# Side-chain substitutions in a nanobody against a prophage protein

The target is a prophage protein, or possibly one domain of it: MSTPLKMELLIDGKKQTFTESFIPAGRILDALDLIETDNSDRKLRDVFEERVAFLAKVFTNPLATTEAIWNGFNAIDFDDRTFAIICKVAGVNPKKLQMATTPE

The starting nanobody, numbered sequentially along its chain: QVQLVESGGGLVQAGGSLRLSCAASGIDISFYDMAWYRQDPGKQRALVARITKDEEIDYDDSVKGRFTISRDNAKNTVHLQMNSLKPEDTAVYYCNAFRISVFLKYWGQGTQVTVSS

Structure prediction before any mutation:
Amino acid sequence: MSTPLKMELLIDGKKQTFTESFIPAGRILDALDLIETDNSDRKLRDVFEERVAFLAKVFTNPLATTEAIWNGFNAIDFDDRTFAIICKVAGVNPKKLQMATTPE
Amino acid sequence: QVQLVESGGGLVQAGGSLRLSCAASGIDISFYDMAWYRQDPGKQRALVARITKDEEIDYDDSVKGRFTISRDNAKNTVHLQMNSLKPEDTAVYYCNAFRISVFLKYWGQGTQVTVSS
Repeated sequence: MSTPLKMELLIDGKKQTFTESFIPAGRILDALDLIETDNSDRKLRDVFEERVAFLAKVFTNPLATTEAIWNGFNAIDFDDRTFAIICKVAGVNPKKLQMATTPE
Repeated sequence: QVQLVESGGGLVQAGGSLRLSCAASGIDISFYDMAWYRQDPGKQRALVARITKDEEIDYDDSVKGRFTISRDNAKNTVHLQMNSLKPEDTAVYYCNAFRISVFLKYWGQGTQVTVSS
């Protein structure tokens, strides 16, 4: 009883929801790479570009292009909303990740 | 050049209070979950208090009701009000900033808190 994966974008002033009910298991590995990579030595721009590329790969509708994703999210909640989608693909609870992060 | 600088530690008698401060530079803490950890000699750092960027707060059970974490995003600072201090609260306290979505984390150099009986 899993919830289908969804991504809502604003396209031409209208909300459009993209849904995926089948996601190849290989996307779990891609999502984990995004979640588990220490980005301290990287530009945040490059991190977000990888995230958008991942989303365009997961959502197979031809309208879910990288351009549509960049333009369709509010910049203020882009990080939180796209991270939530990545975590859902990986089967990871973001609060559990925060609690498991220790200094060692 | 991200820097977290702790202050406000020191020596205090049991039952007393201290207020720890953490001043951040090189990041905007409004994007970060902020926390205080403690370290005892020979042990790993342990969570004392956490306040998320959405202001959800979590305390270790041993400090609940005595310590209060707070953040001031406009001043880029985080505080730990430590009341009813006990000798077992003696430790080095570290400020931590963590942005889980992009896995960025930073640590301060620590401030010593010593509680005498």

All structures and binding effects described here are computed predictions rather than measurements.

## 1. Ile100Phe

Ile100, in the binder's CDR3 loop, lies against the target's helical residues Phe83 and Leu97. With phenylalanine here, the nanobody is predicted to bind better, and this variant becomes the best design so far.

The ring keeps target Phe83 and trades Leu97 for Gln98, perhaps covering this surface more fully. Nearby, binder Phe103 and Lys105 gain backbone hydrogen bonds with target Asn39 and Ser40, respectively.

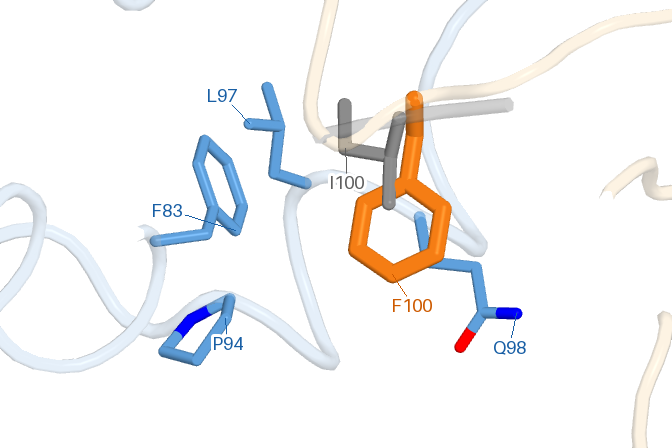
Ile100Phe beside target Phe83, Pro94, Leu97 and Gln98, with the old side chain gray, the new one orange and target residues blue. Only one of the repeated predictions is pictured each time, with dashes for its possible hydrogen bonds; the text follows the consensus of the predictions, so the two can differ.

## 2. Thr52Ala

The binder's CDR2 residue Thr52 only grazes target Gln98 and Met99. Alanine is expected to reduce affinity, so threonine stays.

Ala52 has no lasting target contact, and binder Asp33 loses its packing against target Gln98. New contacts from binder Phe98 and Lys105 apparently do not compensate. Threonine may help position its neighbours.

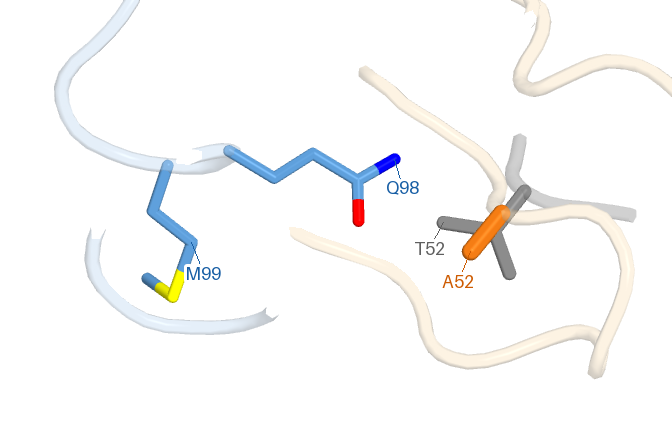
Thr52Ala with target Gln98 and Met99.

## 3. Arg99Trp

In CDR3, binder Arg99 forms a salt bridge with target Asp79. The tryptophan variant is predicted to bind about as well as the best design so far and is not carried forward.

Trp99 hydrogen-bonds to target Asp79 and rests against Leu44. Binder Lys105 gains contacts with target Asp38 and Pro103, while binder Asp33 leaves target Gln98. These gains and losses may cancel, suggesting that a positive charge is not essential here.

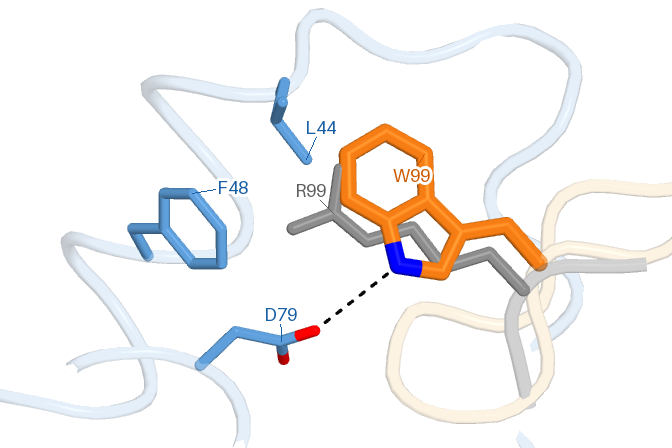
Arg99Trp with target Leu44, Phe48 and Asp79.

## 4. Phe98Leu

Binder Phe98, also in CDR3, makes no persistent target contact in the best design so far. Leucine leaves the nanobody far less likely to bind, by the model, and is dropped.

No reliable binding arrangement emerges, and direct contacts do not explain the loss. The aromatic ring may support the shape of CDR3.

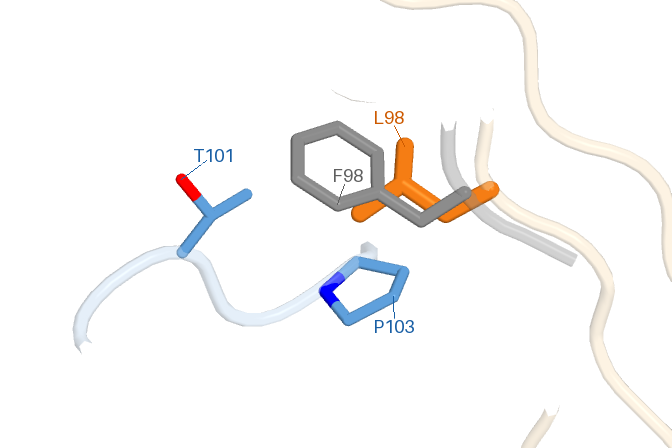
Phe98Leu with target Thr101 and Pro103.

## 5. Thr52Ser

This substitution removes a methyl group from binder Thr52, which brushes target Gln98 and Met99. The variant is predicted to bind worse, and threonine is retained.

Ser52 makes only faint contact with target Gln98. Since serine keeps a hydroxyl and both it and alanine fall short, threonine's branched shape probably matters.

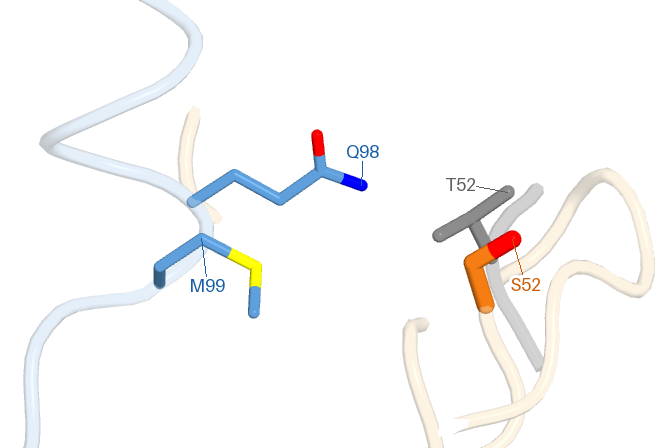
Thr52Ser with target Gln98 and Met99.

## 6. Val102Tyr

At the tip of CDR3, binder Val102 sits against target Leu44, Val47 and Phe48, while its backbone hydrogen-bonds to Asn39. Tyrosine is expected to reduce affinity sharply and is not kept.

The model cannot place this variant on the target with confidence. A large, rigid ring ending in a hydroxyl may fit poorly in this hydrophobic patch.

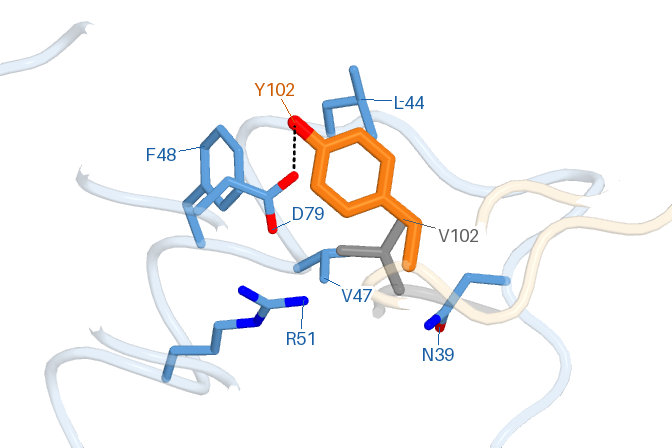
Val102Tyr with target Asn39, Leu44, Val47, Phe48, Arg51 and Asp79.

## 7. Arg50Phe

From CDR2, binder Arg50 donates a hydrogen bond to the backbone of target Met99. The phenylalanine variant is less likely to bind, by the model, so arginine remains.

Phe50 finds no consistent partner on the target. Its ring cannot donate that hydrogen bond, which probably accounts for the loss.

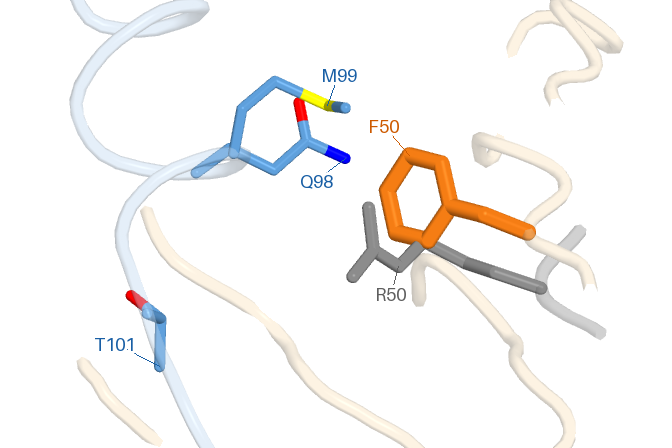
Arg50Phe with target Gln98, Met99 and Thr101.

## 8. Phe100Val

Binder Phe100 lies against target Phe83 and Gln98. With valine in its place, the nanobody is predicted to bind far worse, and phenylalanine stays.

Val100 touches both residues as well as target Leu97, and the binder's framework Arg45 reaches target Pro103. Touching a residue says little about how well its surface is covered, however. Valine and isoleucine both trail phenylalanine, suggesting that this site prefers a broad ring to a smaller branched group.

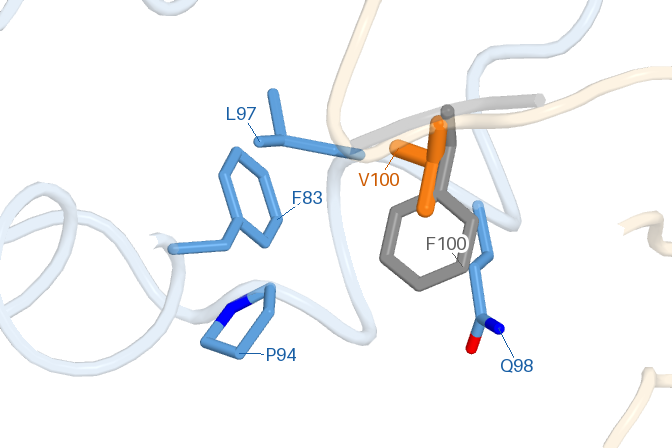
Phe100Val with target Phe83, Pro94, Leu97 and Gln98.

## 9. Ser101Glu

Binder Ser101, in CDR3, hydrogen-bonds to target Asp79, lies against Phe83 and bonds through its backbone to Arg51. Glutamate makes the design much less likely to bind, by the model, and is discarded.

The prediction yields no dependable complex. A longer, negatively charged side chain would probably crowd the site and repel target Asp79 and Asp80.

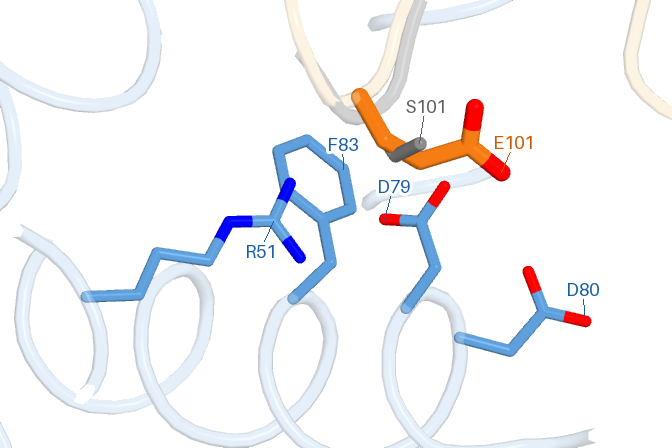
Ser101Glu with target Arg51, Asp79, Asp80 and Phe83.

## 10. Val102Leu

Binder Val102 touches target Leu44, Val47 and Phe48 and makes a backbone hydrogen bond to Asn39. Leucine is expected to enhance affinity greatly. This variant, carrying Ile100Phe+Val102Leu, becomes the best design so far.

Leu102 preserves the bond to target Asn39 and nestles against Phe48 and Asp79. Binder Leu104 now meets target Leu44, and binder Tyr106 hydrogen-bonds to the backbone of target Ser40. Leucine's extra reach may seat the whole loop better.

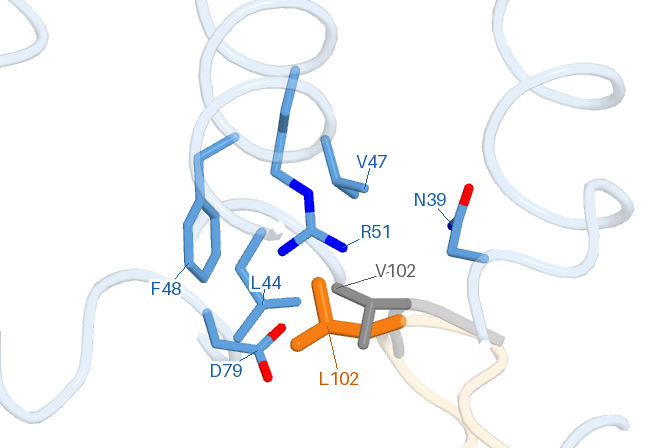
Val102Leu with target Asn39, Leu44, Val47, Phe48, Arg51 and Asp79.

## 11. Phe98Arg

In the best design so far, binder Phe98 rests against target Thr101 and Thr102. The arginine variant is predicted to bind much worse and is set aside.

Arg98 merely skims target Thr102. Binder Ser101 and Phe103 gain packing, but binder Asp33, Glu56 and Phe100 lose contacts with target Gln98, Lys95 and Pro94, respectively. Together with the leucine result, this suggests that the ring helps organize the surrounding interface.

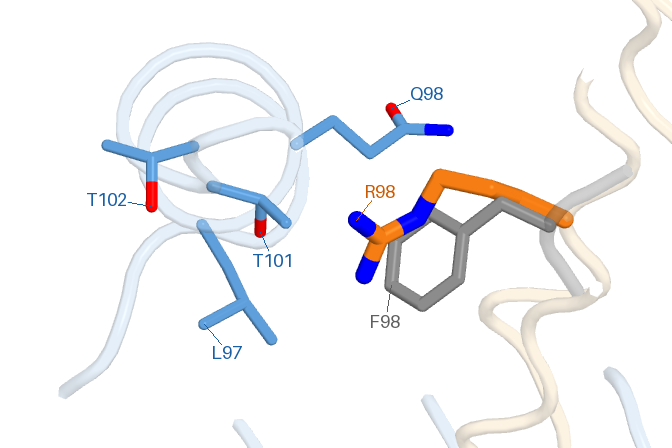
Phe98Arg with target Leu97, Gln98, Thr101 and Thr102.

## 12. Arg99Lys

Binder Arg99 pairs with target Asp79, and lysine preserves its positive charge. The substitution is expected to reduce affinity substantially, so arginine is kept.

Lys99 still forms the salt bridge, but binder Lys53 loses its own with target Asp80, and binder Tyr106 loses its bond to target Ser40. Charge alone seems insufficient. Arginine and tryptophan share a flat, hydrogen-bond-donating group that may hold the loop in place.

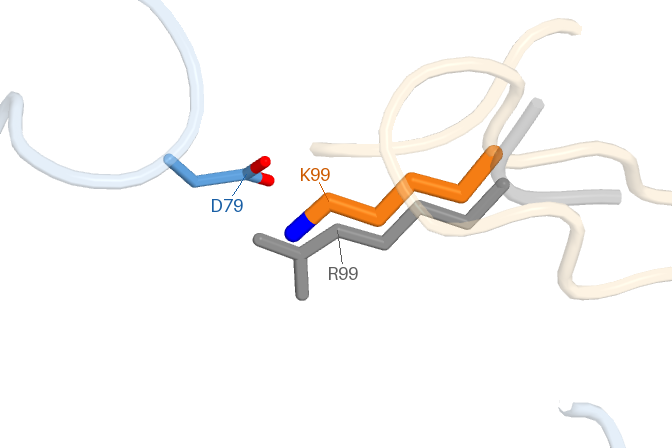
Arg99Lys with target Asp79.

## 13. Leu102Met

Binder Leu102 fits against target Phe48 and Asp79, with its backbone bonded to Asn39. By the model, the methionine variant is less likely to bind, and leucine stays.

Met102 keeps these contacts and adds target Val47, so lost partners do not explain the result. Its flexible, unbranched chain may fit less snugly or cost more to immobilize.

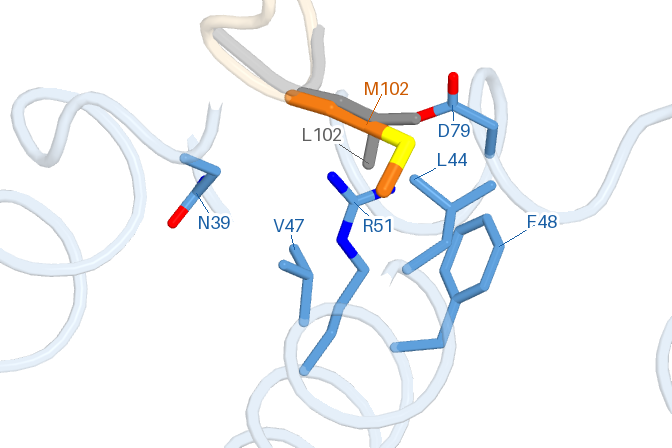
Leu102Met with target Asn39, Leu44, Val47, Phe48, Arg51 and Asp79.

## 14. Arg99Ser

Here a short polar residue replaces binder Arg99, the salt-bridge partner of target Asp79. Affinity is expected to fall steeply, and the variant is not taken further.

The model finds no convincing bound arrangement. Serine is probably too short to reach target Asp79, and like lysine it lacks the broad, flat group of arginine or tryptophan.

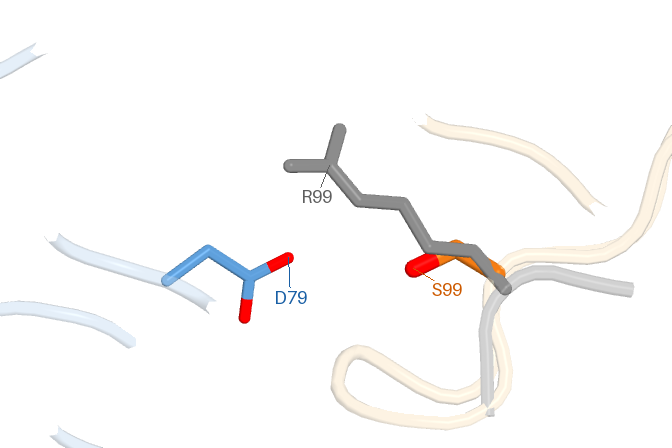
Arg99Ser with target Asp79.

## 15. Leu102Phe

An aromatic ring replaces binder Leu102, whose side chain meets target Phe48 and Asp79. The nanobody is predicted to bind far worse, so leucine is retained.

Phe102 keeps those contacts and the backbone bond to target Asn39, and also touches Val47 and Arg51. However, binder Tyr106 loses its bond to target Ser40. As with tyrosine at position 102, the ring may be too bulky for the loop to settle.

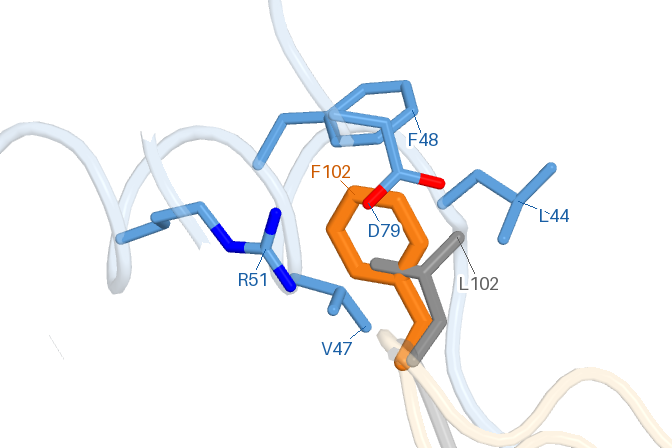
Leu102Phe with target Leu44, Val47, Phe48, Arg51 and Asp79.

## 16. Tyr106Gly

At the end of CDR3, binder Tyr106 lies against target Ser40 and hydrogen-bonds to its backbone. The glycine variant is far less likely to bind, by the model, and is not adopted.

No trustworthy complex is predicted. Removing the side chain eliminates its interactions, and glycine's flexibility may also loosen the loop.

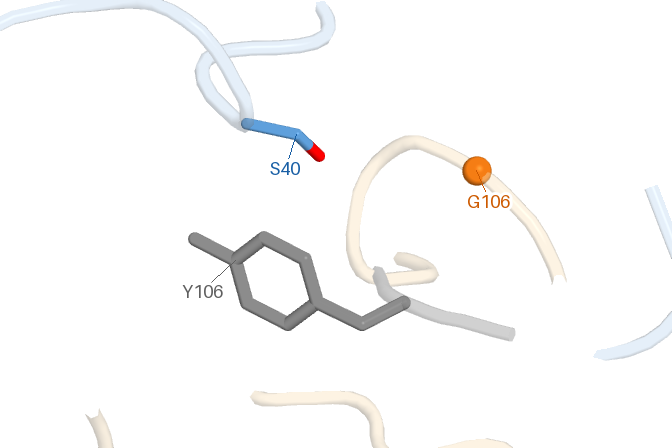
Tyr106Gly, laid onto the earlier design's pose, with target Ser40.

## What this target wants from a binder

The best design overall carries Ile100Phe+Val102Leu and is predicted to bind far better than the starting nanobody, with a confidently modelled interface.

Its sequence is: QVQLVESGGGLVQAGGSLRLSCAASGIDISFYDMAWYRQDPGKQRALVARITKDEEIDYDDSVKGRFTISRDNAKNTVHLQMNSLKPEDTAVYYCNAFRFSLFLKYWGQGTQVTVSS

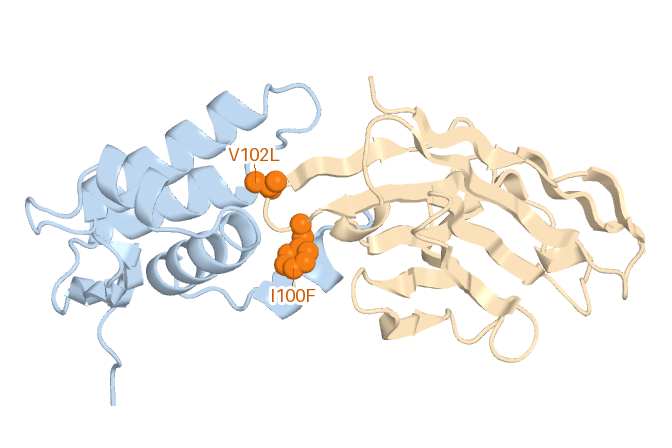
The whole final complex, with the target pale blue, the binder pale orange and the side chains that differ from the start as orange spheres.

The predictions favor an interface carried mainly by the binder's CDR3. They prefer phenylalanine at position 100, against target Phe83, Pro94 and Gln98, and a medium-sized, branched leucine at 102, against target Phe48 and Asp79. Between them, a small serine at 101 hydrogen-bonds to target Asp79. Position 99 appears to need a large, flat hydrogen-bond donor for that same aspartate, with arginine and tryptophan faring similarly. Binder Phe98 and Tyr106 supply aromatic support near target Thr101 and Ser40, respectively.

In the binder's CDR2, the predictions favor keeping Arg50 and Thr52. Binder Lys53 and Glu56 form modelled salt bridges with target Asp80 and Lys95, although neither was varied.

The model disfavors smaller branched residues at binder position 100, glutamate at 101, aromatic rings or methionine at 102, and lysine or serine at 99. It also disfavors removing the rings at 98 and 106. Across these variants, preserving a charge or touching more target residues does not ensure better predicted binding, and side-chain shape appears to matter at least as much.